How can a small protein cover exposed aromatic and aliphatic side chains while also satisfying the carboxylates, amides and backbone groups among them? That is the problem posed by this loop-rich site on a carbohydrate-binding module family 13 protein from Macrolepiota fuliginosa MF-IS2.

Target sequence: MKLYISLLAFTTSALSQTVLNPNGNNDKCIDVKDGVFANGTAAQIYDCNHTAAQQWVVRLGSTTIQLANTNFCLDSITATPANGTPMRIWQCISGIATQQWSFTAATTGGRVTLGNQGICLDLRDAGDVTNGNVVQAYKCLGNTYQIWTNGA

Starting minibinder, 90 residues: MKEHILILMLKNVSEKEVKKIIKELKKIKKKITYVVGFAGNMAYISVRVKIKESEVEELAEKFAEVASKYSKKFMVQVRDKGGLTLVKEN

A model of the two together, with the target as the first chain:
Amino acid sequence: MKLYISLLAFTTSALSQTVLNPNGNNDKCIDVKDGVFANGTAAQIYDCNHTAAQQWVVRLGSTTIQLANTNFCLDSITATPANGTPMRIWQCISGIATQQWSFTAATTGGRVTLGNQGICLDLRDAGDVTNGNVVQAYKCLGNTYQIWTNGA
Amino acid sequence: MKEHILILMLKNVSEKEVKKIIKELKKIKKKITYVVGFAGNMAYISVRVKIKESEVEELAEKFAEVASKYSKKFMVQVRDKGGLTLVKEN
């Protein structure tokens, strides 16, 4: 059987796939830990590696943040997560509050907020980009470790 | 030898079939660990293995051959080899 490297994804590509970089750092990506695609797997920062663990379907404004080629979505665990709550993937559930995000600006960087709440996607430890660092929920503070760019 | 992660994403494969797939993968490489996930009509098998860098592509091809017995649409991707991806679509 001959297998081909394909530019086509499993899903039809009506929606753009993208990485999410912390504060314009194009070498680092939001990543599903160890490429484990199961309910409850942590979201982390990791070196960009061009894999499905780092490709998201996300739009400006109200959006889910769905792991491309999967039925998993970025998930806040609860509708009102406490500061420091780590992000995870969970099966996508239409309309569930834990999976409804708002993304304010893609190319120049913007905040990713949970619904219309003052809760932001945040890179722990003042934006430390060391592989494995936690992507968490935190009150929106207007700092650079809550800025995400929709890159290449 | 270092640790590599291979991700199998399989459309329309049951839990019973996943167990058979894993048994076949272990025949190819005895020392693997794995985690299985399901969402929608997809099964996901994330396999951790220590092998030589030069052998990773061949291993991915062998894993894709196993996947092809159970799924008409699948992807096998190597996490740390520039996103090496083997795809079958109908």

All structures and effects described here are predictions, and none rests on a binding measurement.

Trial 1 applies Y44V+E65D to the starting design. Binder Y44, on strand 3, lies against target F37, T70 and F72, while E65 on helix 2 has no steady partner. Computed binding goes down sharply. V44 reaches only target F37, and D65 grazes target M1. Losing the ring's broad coverage is the likely cause, though the two substitutions are not separated.

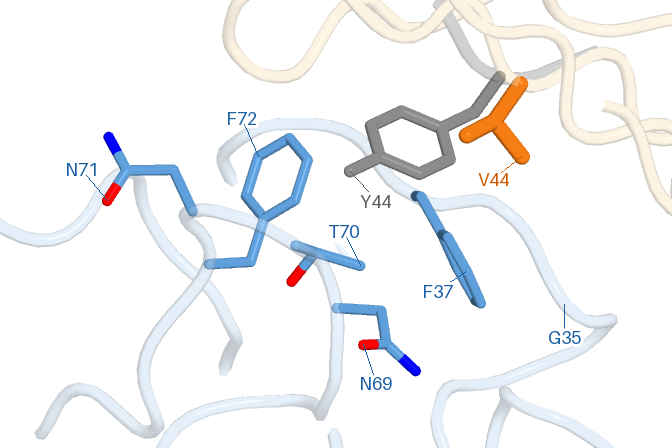
Y44V, with the old side chain gray, the new one orange, and target residues including F37, T70 and F72 blue. The close-ups each come from a single predicted structure, whose polar contacts are dashed; the text counts only contacts that most of the models share.

Trial 2, Y44G+M75L, replaces the same tyrosine along with a strand 4 methionine that rests on target F10. The pair is predicted to weaken binding. L75 still meets F10 but G44 has no lasting contact, which again suggests that the missing ring matters. The contacts do not explain why this costs less than trial 1.

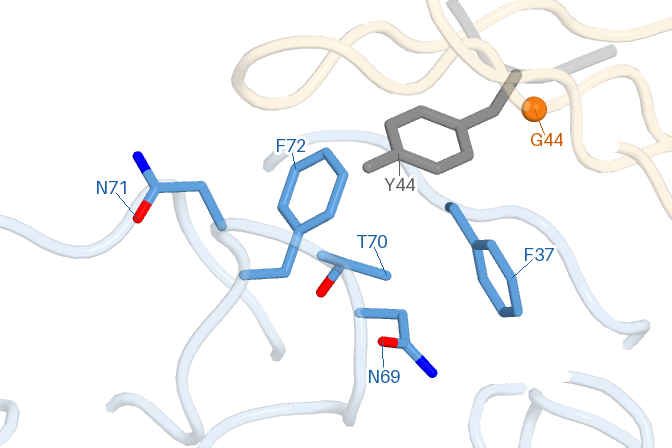
Y44G beside target F37, T70 and F72.

Trial 3 is S68A+G83I+E89K. On binder strand 5, G83 forms a backbone-to-backbone hydrogen bond with target N49, and E89 brushes target A9 and F10; S68 on helix 2 has no stable contact. The variant comes out far behind in the prediction. A68 and K89 meet target M1 and Y4 respectively, but I83 gives up the hydrogen bond and only skims target I5 and L7. That loss may outweigh the gains.

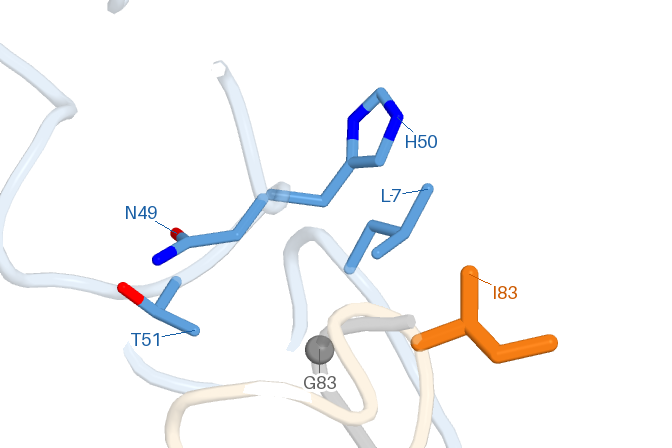
G83I with target L7, N49, H50 and T51.

In trial 4, V36I+R79K changes a strand 2 valine that grazes target A38 and a loop arginine that pairs with target D31 and leans on D34. This is predicted to be harmful. I36 loses touch with the target, while K79 keeps the salt bridge and contacts target D34, G35 and T51. The contacts offer no clear reason, and either substitution could be responsible.

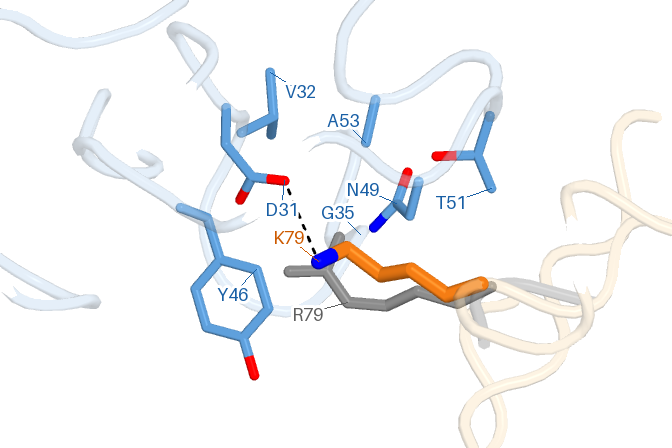
R79K among target D31, G35, Y46 and T51.

Trial 5, I7F+R79K+G82P, repeats the lysine substitution. It also alters binder I7, which sits on strand 1 against target G35 and F37, and loop residue G82, in light contact with target N49 and H50. Predicted binding falls steeply, and the binder cannot be placed with confidence. Crowding by phenylalanine and a loop constrained by proline are both plausible causes.

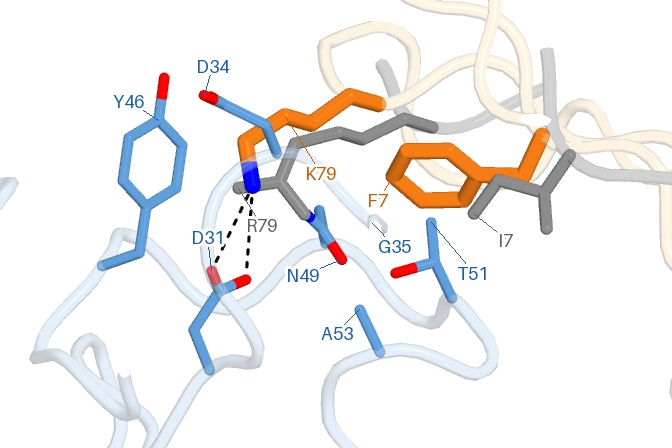
R79K and I7F near target D31, D34, G35 and T51.

Trial 6 makes A64P+L84N. Binder A64 on helix 2 just reaches target L3, and L84 on strand 5 just reaches target I5. The combination is predicted to diminish binding. Neither new residue holds a contact, and the binder shifts on the target. The effect may be structural, since proline disrupts helices and asparagine suits strands less well than leucine.

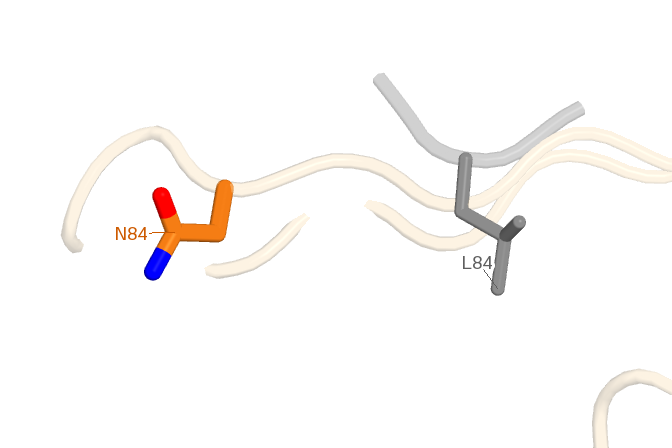
L84N, with the old binder laid onto the new pose and no target residue near enough to draw.

Trial 7 brings in L8F+F38Y+V87K. Binder L8 on strand 1 has no steady contact, F38 on strand 2 brushes target F72, and V87 on strand 5 rests on target S6. This design comes out ahead in the prediction and replaces the start as the running best. F8 stays off the target, Y38 grazes target F37 and F72, and K87 grazes target Y4. Elsewhere, binder S46 moves its hydrogen bond from the backbone of target G35 to that of D34, and binder R79 switches its salt bridge from target D31 to D34. This rearrangement may help, although the S46 switch also occurs in trials 1 and 2. No single substitution can take the credit.

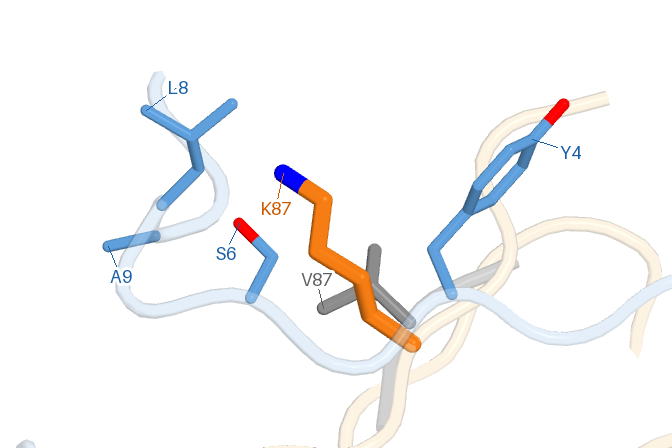
V87K with target Y4, S6, L8 and A9.

Trial 8 adds D80E+L86F. In the running best, loop residue D80 hydrogen-bonds to target N49, and L86 on strand 5 has no regular partner. Computed binding goes up, and both substitutions are carried forward. Neither new side chain holds the target, but binder M9 gains contact with target N69, as does binder R79 with target N49. The benefit therefore seems indirect.

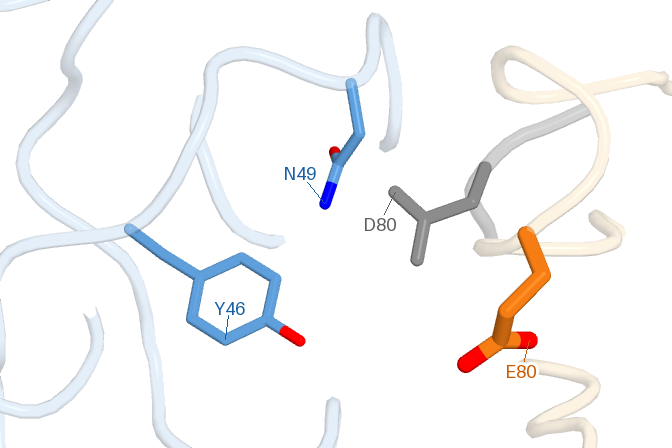
D80E near target Y46 and N49.

Trial 9 is I5N+Y44Q+G82H. Binder I5 on strand 1 lies against target D34, Y44 covers target F37, T70 and F72, and G82 skims target N49 and H50. The set is predicted to be very harmful, and no reliable pose emerges. Putting polar amides at two packing positions probably removes useful nonpolar surface, though the histidine may contribute too.

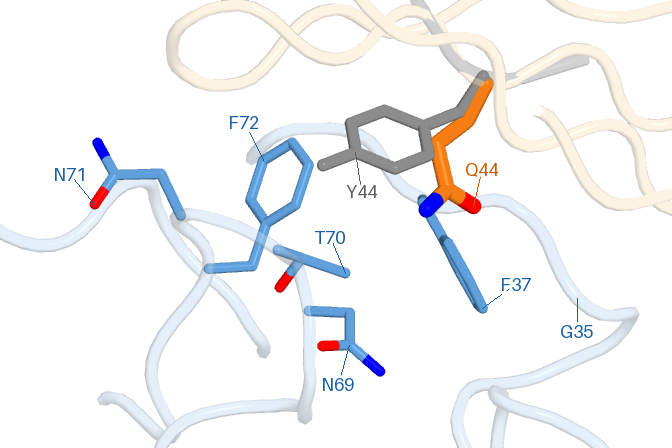
Y44Q laid onto the earlier design's pose, with target F37, T70 and F72.

Trial 10 tests R79P alone. The arginine now forms a salt bridge with target D34 and lies along target Y46, N49 and T51. The substitution is predicted to weaken binding greatly. Proline keeps N49 and T51 but loses D34 and Y46, while binder E80 gains a hydrogen bond to Y46. The position appears to need arginine's charge and reach, and proline may also strain the loop.

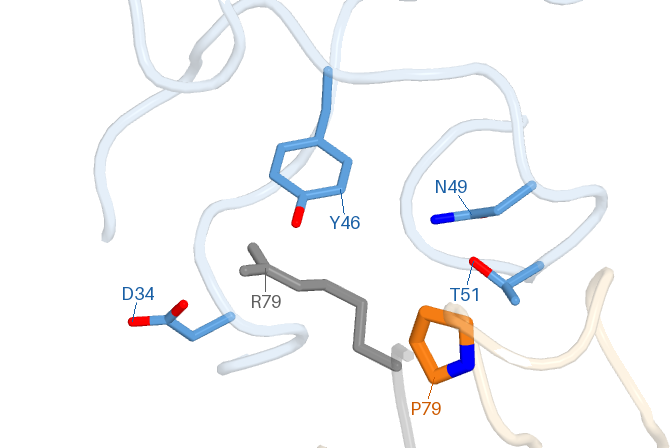
R79P with target D34, Y46, N49 and T51.

In trial 11, S46L replaces a strand 3 serine that hydrogen-bonds to the backbone of target D34 and touches target V36. Computed binding drops a long way, leaving the binder's placement uncertain. Leucine has no hydroxyl to offer and is probably too bulky so close to the target backbone.

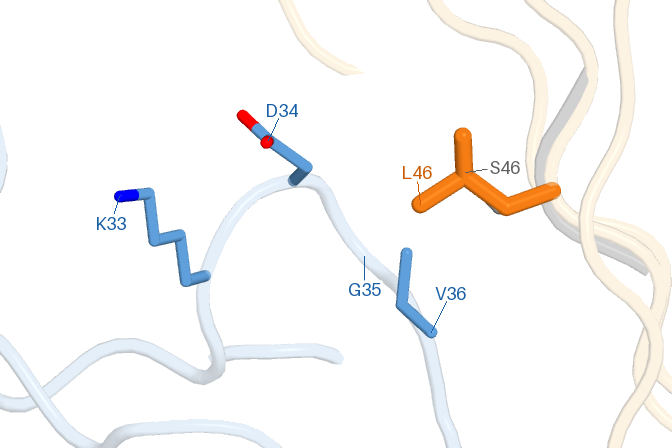
S46L laid onto the earlier design's pose, beside target K33, D34, G35 and V36.

Trial 12, G83A, adds a methyl group to the binder residue whose backbone pairs with target N49. The variant comes out behind in the prediction. The hydrogen bond disappears, as it does with isoleucine, and binder R79 returns its salt bridge to target D31 while leaving N49 and T51. Glycine may allow a close approach or backbone shape that side chains disfavor.

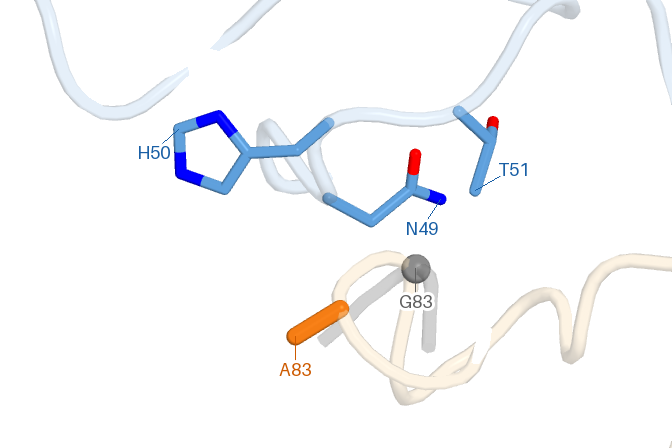
G83A next to target N49, H50 and T51.

Trial 13 makes M9Y on strand 1, where methionine nestles against target F37, A52 and N69. This is predicted to diminish binding substantially. Tyrosine retains F37 and A52 but not N69, and binder R79 rearranges much as in trial 12. A rigid ring may fit here less easily than a flexible chain.

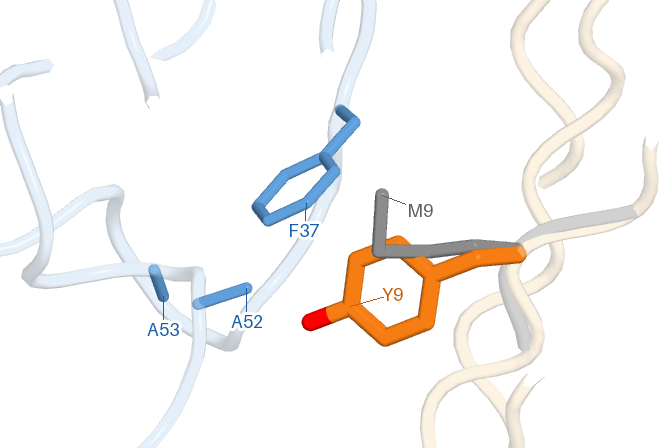
M9Y with target F37, A52 and A53, the old binder laid onto the new pose.

Trial 14, R48L, exchanges the strand 3 arginine that forms a salt bridge with target D34. Computed binding goes down markedly. L48 finds no steady partner, the pose moves, and binder S46 and R79 also lose their bonds to D34. New contacts with target I5 and L8 do not compensate, suggesting that R48 helps anchor the whole polar cluster.

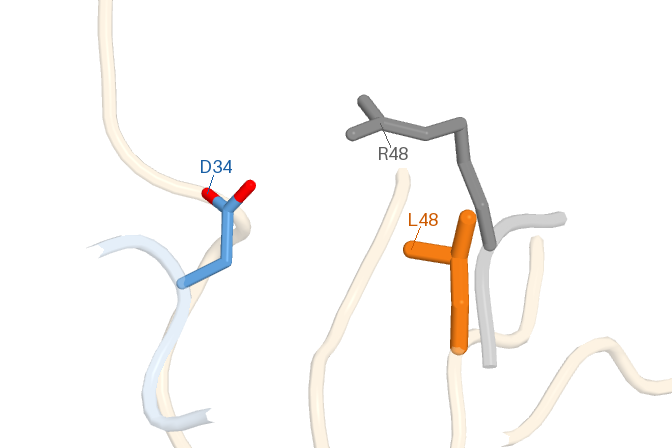
R48L beside target D34.

Trial 15 makes A39L on strand 2, where alanine touches target F72. The substitution is predicted to boost binding and is kept. Leucine spans target N71, F72 and Q91, so the gain probably comes from covering more surface around the aromatic ring.

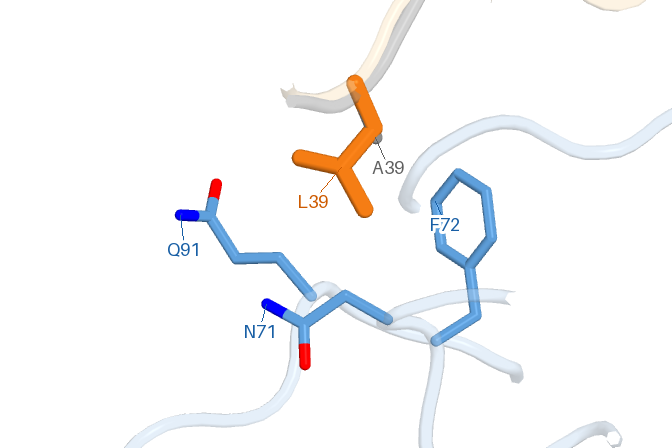
A39L with target N71, F72 and Q91, the old binder laid onto the new pose.

The best design overall carries L8F+F38Y+A39L+D80E+L86F+V87K. It comes out far ahead of the start in the prediction, and its interface is modelled with confidence.

Final sequence: MKEHILIFMLKNVSEKEVKKIIKELKKIKKKITYVVGYLGNMAYISVRVKIKESEVEELAEKFAEVASKYSKKFMVQVREKGGLTFKKEN

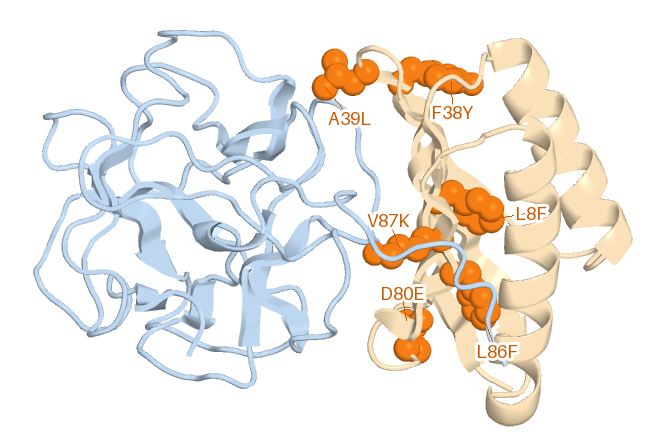
The final complex, with the target pale blue, the binder pale orange, and side chains that differ from the start as orange spheres.

The predictions favor a binder that covers target F37 and F72, using an aromatic ring at binder position 44, aliphatic I7, flexible M9, and leucine over alanine at 39. Around target D34 they favor a small hydrogen-bonding residue at binder position 46 and arginines at 48 and 79, with binder I5 packed alongside. Glycine at 83 preserves the backbone bond to target N49. Binder V35 contacts target V36, and binder Q77 contacts target T51 and A52, but neither position is tested.

The clearest things to avoid are a bulky nonpolar residue at 46, replacing either arginine with an uncharged residue, tyrosine at 9 and a side chain at 83. Removing the ring at 44 also looks unfavorable, although that evidence comes only from combined substitutions.